# Substitutions in a minibinder against an Arabidopsis proteasome subunit

The target is the putative 26S proteasome non-ATPase regulatory subunit 8 homolog B of Arabidopsis thaliana.

Target sequence: MDPQLMEVSQQFERFKAAFIIKDFDTCSSLLSQLKLFDHYLISLSLNALLLLTCALFFLCTRNRIPPSPQENLIMGLNLLRLLVQNRIAEFHTELGLLSSATLENPCIKHAVELEQSFMEGAYNRVLSARQTAPDETYVYFMDLLAKTIRDEIAGCSEKAYDHLSISEGCKMLLFSSDQQLLTYVNEEHPEWEVKDGLVVFQKTRETAPCKEIPSLQLINQTLSYTRELERIL

Starting binder sequence: SEEGVRLVFEFVFQLLRNELRMIRRMKPSQELKRQIVALLRKIFEFDVEVAKEELGMSEEILERFRRRFERIAERFLQ

Predicted structure:
């Protein structure tokens, strides 16, 4: 057993025990300690599930604990949730319920700016918004969102074209340099062939989206973003 | 609300898939992969229990989430 995995497991058992007896102060302390693990593989593997744990903990405790500075982070994440689900009307309804002081919070402003860039089809601004993220949890979200968007565009490109020039691939996948595109192909799509300035795709893929559809809304938004980018260029 | 909890789970599954895909490319030993999955399953099962007992999620929806987690874990172990 990896000793760091064993330590994380022991700390999580302590968190579970504290949660069962409703000692939420201890729960918050233990979650903070779990997020501070610095081993890259362990930290990376825990991010998604500890975020889930934190969100559920917030939902369980919001009526029992007075508002805290961390509440703005959770509100910002909820706004990101609505954006991902393409629930734009509800996004704006939730914004309208917030005080003007809350709207000035960096977490909320970042979500608003992201929604504006998203609706305008300004995908370079969406990807560059990582640099202005208000918290490290946003940075992880934005990196994973960017990767998910690129993977979906790559899948659509693979189905739609036999090949693309490196220049066209950079534009479509929103890379700023040929080297970034080549690195992506080598790491994510080794089955693609890079030849004479072209990225050559394999044969048409089967209809895999039918089996693991996260949301038709997200798929439709990705296609819409590609069309908007073509209009701008 | 139940819709809000569902969205958080769905978003987290996307993150988990991407994180485990990145880890798999680093070619960890099969034993390390099993240890990672065991820890992730422990955390996930607790989160499911919290969603059921404290937030009132239906068992039908939670069972779909369990199946999705296990598919992600199985791909990671391959």
């Amino acid at each position: 057993m990896d000793p760091q995995l064993m330590e994380v497991s022991q700390q999580f058992e302590r968190f579970k025990a504290a949660f069962i007896i409703k000692d939420f102060d201890t729960c918050s302390s233990l979650l903070s300690q779990l997020k501070l693990f610095d081993h890259y593989l362990i930290s990376l593997s825990l991010n998604a599930l500890l975020l889930l744990t934190c969100a559920l903990f917030f939902l369980c405790t919001r009526n029992r604990i007075p508002p805290s500075p961390q509440e703005n982070l959770i509100m910002g994440l909820n706004l990101l949730r609505l954006l991902v689900q393409n629930r734009i009307a509800e996004f704006h309804t939730e914004l309208g319920l917030l005080s003007s002081a809350t709207l000035e919070n960096p977490c909320i402003k970042h979500a608003v700016e992201l929604e504006q860039s998203f609706m305008e089809g300004a995908y370079n601004r969406v990807l560059s918004a990582r640099q202005t993220a208000p918290d490290e949890t946003y940075v992880y979200f934005m990196d994973l969102l960017a990767k998910t968007i690129r993977d979906e565009i790559a899948g659509c490109s693979e189905k739609a074209y036999d090949h693309l020039s490196i220049s066209e691939g950079c534009k479509m996948l929103l890379f700023s340099s040929d080297q970034q595109l080549l690195t992506y192909v080598n790491e994510e799509h080794p089955e693609w062939e890079v030849k004479d300035g072209l990225v050559v795709f394999q044969k048409t893929r089967e209809t895999a989206p039918c089996k693991e559809i996260p949301s038709l809304q997200l798929i439709n938004q990705t296609l819409s973003y590609t069309r908007e980018l073509e209009r701008i260029l | 609300s139940e819709e809000g909890v569902r969205l958080v789970f769905e978003f987290v599954f996307q993150l988990l898939r991407n994180e485990l895909r990145m880890i798999r490319r680093m070619k960890p030993s099969q034993e390390l992969k099993r240890q990672i999955v065991a820890l992730l399953r422990k955390i996930f099962e607790f989160d499911v229990e919290v969603a059921k007992e404290e937030l009132g999620m239906s068992e039908e929806i939670l069972e779909r989430f369990r199946r999705r987690f296990e598919r992600i874990a199985e791909r990671f172990l391959q």

All structures and binding effects described here are computed predictions, and none has been measured in a laboratory.

## Mutant 1: F11M and L15I

On the binder's first helix, F11 rests against target V84 and F141, and L15 against target A48, F141 and L144. What happens when they become methionine and isoleucine?

Result: Predicted binding is essentially unchanged, and the starting design remains the current lead. M11 meets target T222 instead, while I15 keeps only target A48. Both side chains are still hydrophobic, which may make the exchange tolerable.

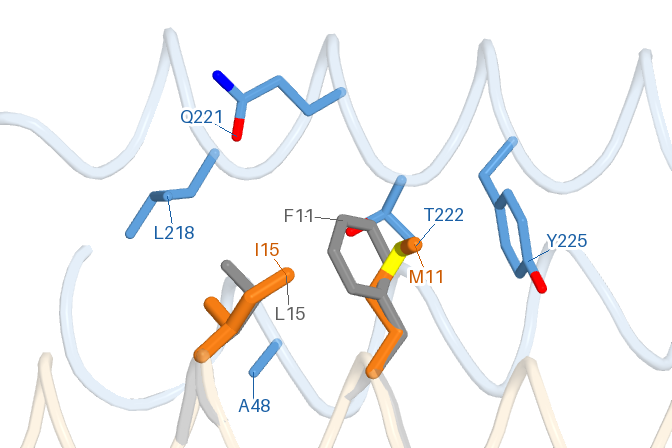
F11M and L15I near target A48, L218 and T222, with the old binder laid onto the new pose, old side chains in gray, new ones in orange and target residues in blue. The close-ups each come from a single predicted structure, whose polar contacts are dashed; some don't hold up in repeat predictions, and the text doesn't count them.

## Mutant 2: L7E and K42Q

Binder L7 touches target R81. On the second helix, K42 hydrogen-bonds to target S9, lies against F12 and forms a salt bridge with E13. How do L7E and K42Q fare?

Result: The pair makes little difference to predicted binding and is not kept. The pose shifts, and E7 has no steady partner. Q42 hydrogen-bonds to target S9 and E13, perhaps making up for the lost salt bridge.

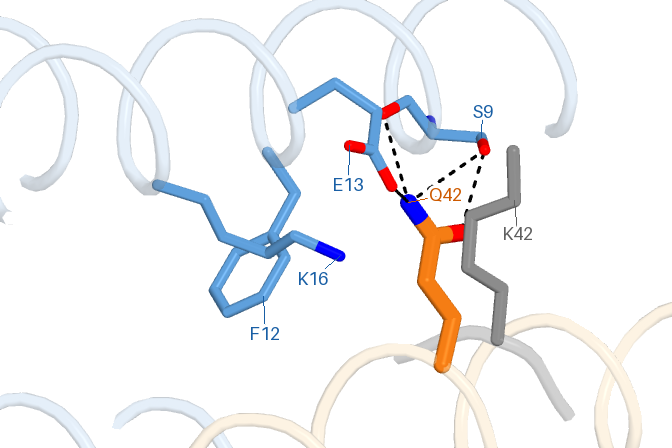
K42Q beside target S9, F12, E13 and K16.

## Mutant 3: E19L, L32K and D47K

Binder E19 touches target L44 and hydrogen-bonds to the backbone of A48, while binder L32 grazes target D2, L5 and L41. Binder D47 sits against target L52 and L56 and hydrogen-bonds to T53. What follows from leucine at 19 and lysines at 32 and 47?

Result: The combination is predicted to weaken binding greatly. The binder cannot be placed reliably, so its new contacts are unknown. Losing two hydrogen-bonding side chains could contribute, but no single substitution can be blamed.

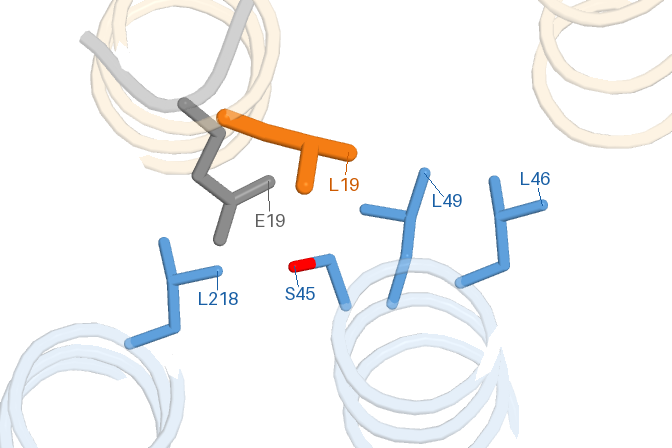
E19L near target S45, L46, L49 and L218, with the old binder laid onto the new pose.

## Mutant 4: G4E, E19L and R25K

Binder G4 has no steady partner, E19 contacts target L44 and A48, and binder R25 just reaches target E187 and E188. What do G4E, E19L and R25K do together?

Result: They are predicted to weaken binding, and no dependable pose emerges. E19L is shared with the previous mutant, making it a suspect in this background, though it is not tested alone.

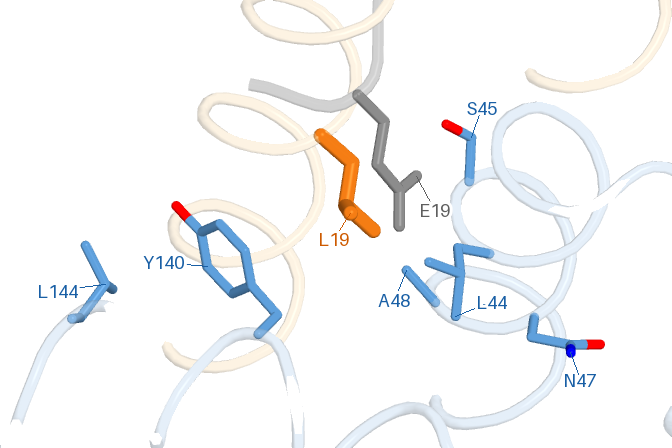
E19L among target L44, S45, A48 and Y140.

## Mutant 5: L7N, E19L and M26K

Binder L7 contacts target R81, binder E19 meets target L44 and A48, and binder M26 lies on target Y40 and L41. What if they become asparagine, leucine and lysine?

Result: Much weaker binding is predicted, again without a reliable pose. Suspicion of E19L grows, although replacing two hydrophobic contact residues with polar ones could also be costly.

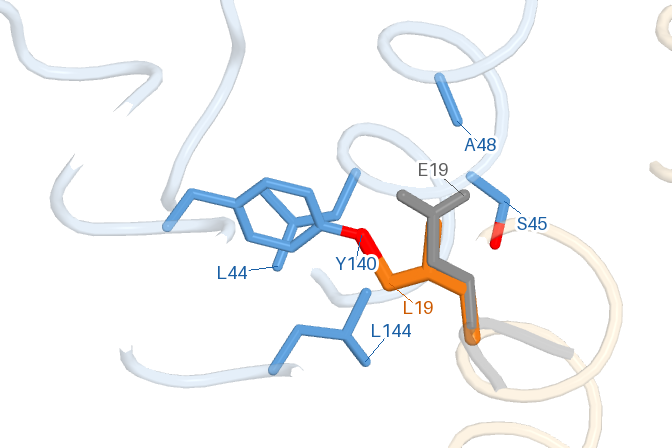
E19L near target L44, A48 and Y140, with the old binder laid onto the new pose.

## Mutant 6: L7G and K42S

Binder L7 leans on target R81, and binder K42 engages target S9, F12 and E13. What comes of shortening them to glycine and serine?

Result: This is predicted to strengthen binding, and the mutant becomes the current lead. G7 has no steady contact, and S42 only brushes target F12, E13 and K16. The contacts do not explain the gain, though smaller side chains might let the helices settle more easily.

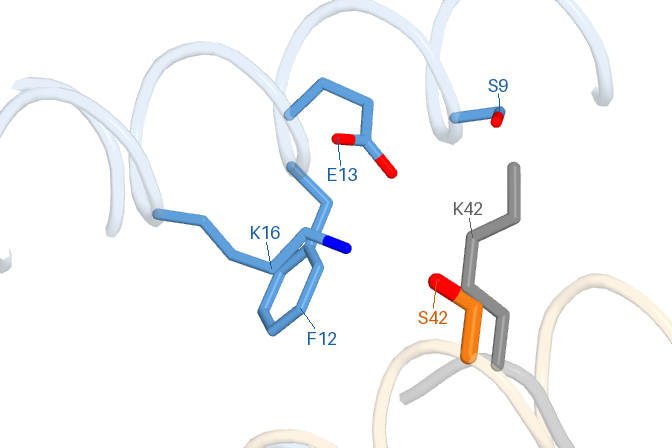
K42S beside target S9, F12, E13 and K16.

## Mutant 7: F11M and L15I

In the current lead, binder F11 touches target L51 and binder L15 touches target A48. How do F11M and L15I behave in this setting?

Result: Here the pair is predicted to strengthen binding, and both substitutions are carried forward. In a shifted pose, M11 meets target F141, and I15 reaches target L44, A48 and Y140. Since the same pair is neutral in the starting design, its benefit appears to depend on G7, S42 or both.

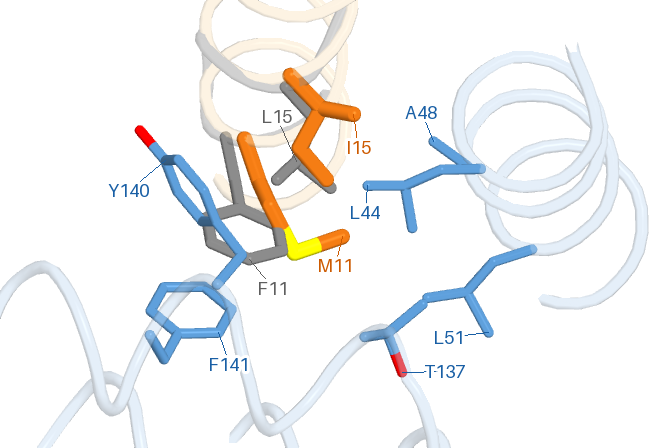
F11M and L15I near target L44, A48, Y140 and F141, with the old binder laid onto the new pose.

## Mutant 8: G4E, Q14L and V50I

Binder G4 skims target N78 and R81, binder Q14 rests on target Y140, and binder V50 touches target F19 and L56. What is the effect of G4E, Q14L and V50I?

Result: Predicted binding stays about level, so the current lead stands. E4 forms a salt bridge with target R62, L14 meets target L144 and R227, and I50 keeps target F19. Binder I15 loses target L44 and Y140, so gains and losses may cancel.

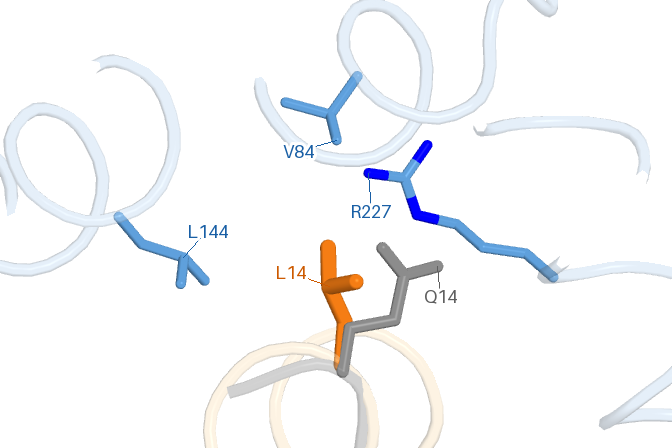
Q14L near target V84, L144 and R227, with the old binder laid onto the new pose.

## Mutant 9: G7F and E19I

Binder G7 lightly contacts target R81, and binder E19 lies against target L44. What happens with phenylalanine at 7 and isoleucine at 19?

Result: Binding is predicted to weaken sharply, and the binder's placement is uncertain. A rigid ring at 7 may crowd the interface, or isoleucine may fit poorly at 19. The two effects cannot be separated.

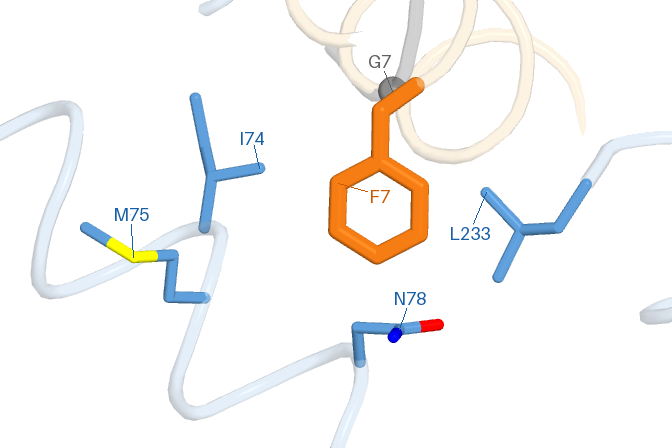
G7F near target I74, M75, N78 and L233, with the old binder laid onto the new pose.

## Mutant 10: S42R and F46Y

Binder S42 now hydrogen-bonds to target K16, and binder F46 nestles among target F12, F15, K16 and F19. How does the design respond to S42R and F46Y?

Result: The pair is predicted to weaken binding severely, leaving no trustworthy pose. Arginine may be repelled by target K16, and the tyrosine hydroxyl may be hard to bury among phenylalanines. Either could account for the loss.

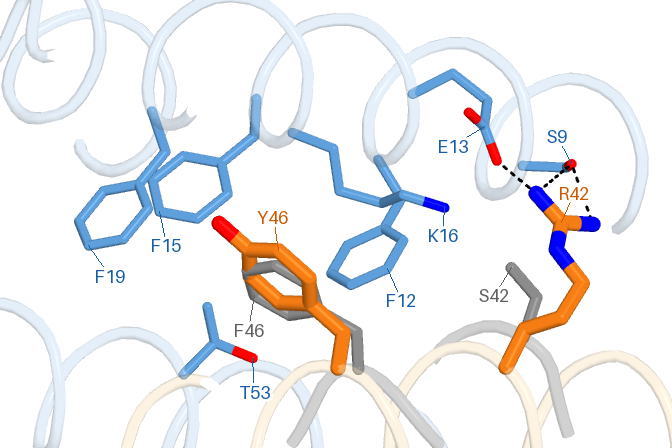
S42R and F46Y beside target F12, F15, K16 and F19.

## Mutant 11: Q14R, I15L and Q35E

Binder Q14 touches target Y140, and binder I15 touches target L44, A48 and Y140. Binder Q35 lies on target M1 and hydrogen-bonds to the backbone of D2. What do Q14R, I15L and Q35E bring?

Result: No clear change in binding is predicted, and none is kept. R14 and L15 both meet target Y140 and F141, while E35 hydrogen-bonds to the backbone of target M1 and D2. The new side chains seem to do much the same jobs as the old.

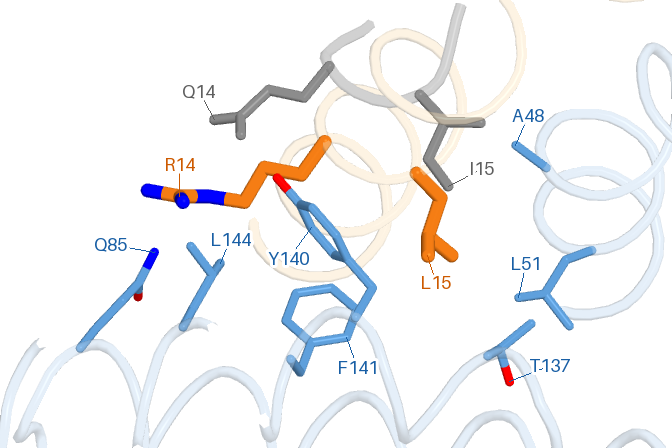
Q14R and I15L near target A48, Y140 and F141.

## Mutant 12: G4E and D47Q

Binder G4 hardly reaches target N78 and R81. Binder D47 lies against target L52 and L56 and hydrogen-bonds to T53. What if they become glutamate and glutamine?

Result: Far weaker binding is predicted, with no reliable pose to explain it. G4E is tolerated in mutant 8, which might point to D47Q, but the accompanying substitutions differ and the combination may be responsible.

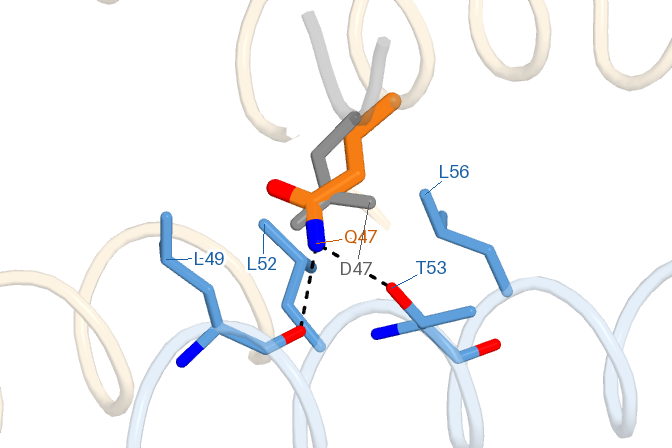
D47Q beside target L49, L52, T53 and L56.

## Mutant 13: L32K, D47Q and L55A

Binder L32 grazes target D2, L5, Y40 and L41. Binder D47 hydrogen-bonds to target T53 beside L52 and L56, and binder L55 touches target L59. How do L32K, D47Q and L55A fare?

Result: Together they are predicted to strengthen binding, and all three enter the current lead. The pose shifts. K32 forms a salt bridge with target D2 and rests on Y40, Q47 hydrogen-bonds to target T53 and the backbone of L49, and A55 touches target C60.

The added polar bonds plausibly help, and a smaller residue at 55 may make room for the shift. Yet L32K and D47Q each also appear in a mutant with much weaker predicted binding, so the credit belongs to the set.

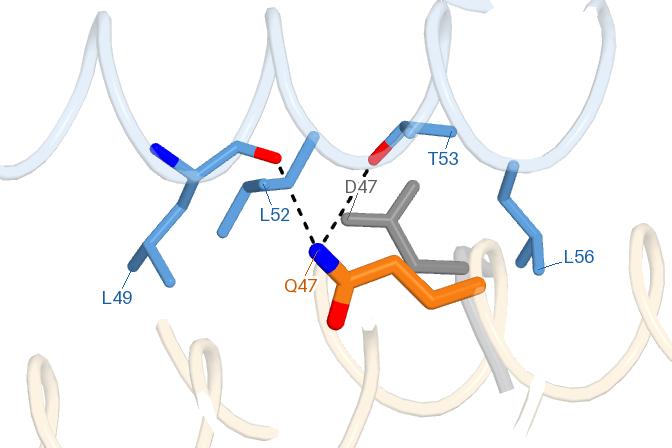
D47Q among target L49, L52, T53 and L56.

## Mutant 14: V5H and M11I

Binder V5 touches target L56, while binder M11 now fits among target L52, R81, V84, Q85 and F141. What follows from histidine at 5 and isoleucine at 11?

Result: These substitutions are predicted to weaken binding greatly. In a shifted pose, H5 only skims target L56, L59 and C60, and I11 loses target V84. Binder V12 and I15 both lose target L49. The more polar histidine, the branched isoleucine or both may unseat the first helix.

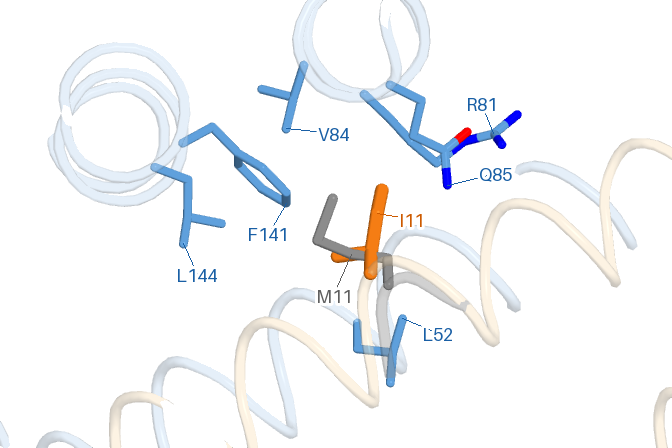
M11I among target L52, R81, V84, Q85 and F141.

## Mutant 15: M22F and M26T

Binder M22 now has no steady partner, and M26 only brushes target H39 and Y40. What do M22F and M26T do?

Result: Predicted binding is much the same, and the current lead stays. F22 reaches target L41, while T26 makes no lasting contact. Binder R21 gains a salt bridge with target E188, but binder V8 and F9 lose target L56, possibly offsetting the gains.

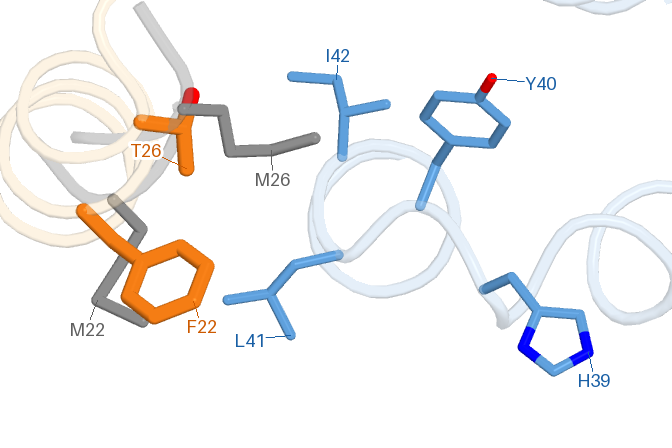
M22F and M26T beside target H39, Y40, L41 and I42.

## Mutant 16: G7L and E19L

The backbone of binder G7 hydrogen-bonds to target Q85. Binder E19 lies against target I42 and S45 and hydrogen-bonds to S45 and Y140. What happens when both become leucine?

Result: Binding is predicted to hold roughly steady, and neither substitution is kept. The pose shifts, with L7 on target N78 and L19 still against target I42 and S45. New packing may offset the lost hydrogen bonds, so neither G7 nor E19 appears essential in this background.

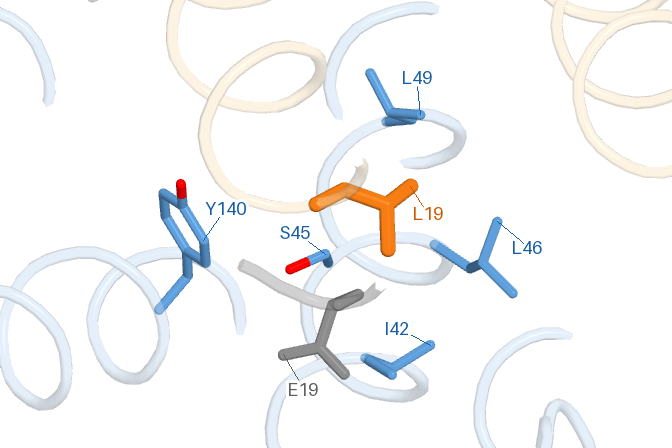
E19L near target I42, S45, L49 and Y140.

## The final design

The best design overall is mutant 13, which carries L7G, F11M, L15I, L32K, K42S, D47Q and L55A. Together these are predicted to strengthen binding greatly over the start, with moderate confidence in the modelled interface.

Final binder sequence: SEEGVRGVFEMVFQILRNELRMIRRMKPSQEKKRQIVALLRSIFEFQVEVAKEEAGMSEEILERFRRRFERIAERFLQ

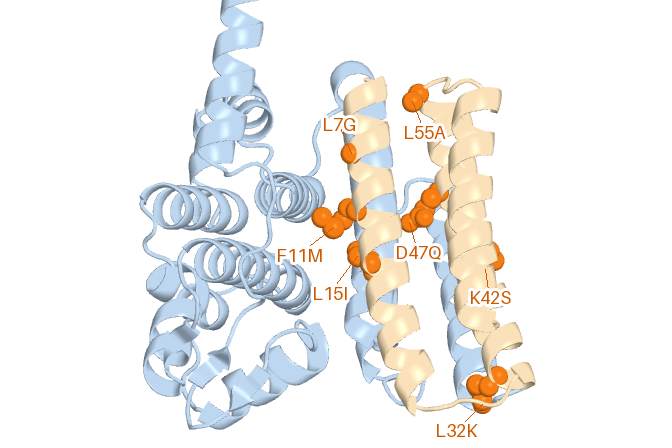
The whole final complex, with the target in pale blue, the binder in pale orange and side chains that differ from the start as orange spheres.

## What does this target want from a binder?

On the first helix, the predictions favor a hydrophobic face. Binder V5, V8, F9 and V12 cover the target's L49, L52 and L56. A flexible methionine at 11 reaches target V84 and F141, and isoleucine at 15 meets target Y140 and F141, with leucine also tolerated there.

On the second helix, they favor hydrophobic I43, F46 and V50 against the aromatic patch around target F12 and F19. Polar bonds complete this face: binder K32 and Q35 with target D2, binder Q47 with target T53, and binder E54 with target R64. Small residues at 7 and 42 are favored as a pair, and K32, Q47 and A55 as a set.

The predictions argue against V5H with M11I, S42R with F46Y, G7F with E19I, and G4E with D47Q. Glutamate is the safer choice at 19, since hydrophobic replacements accompany weaker predicted binding except alongside G7L in the final background. The same substitution can fare differently as the rest of the binder changes, so each is best judged in the design that will carry it.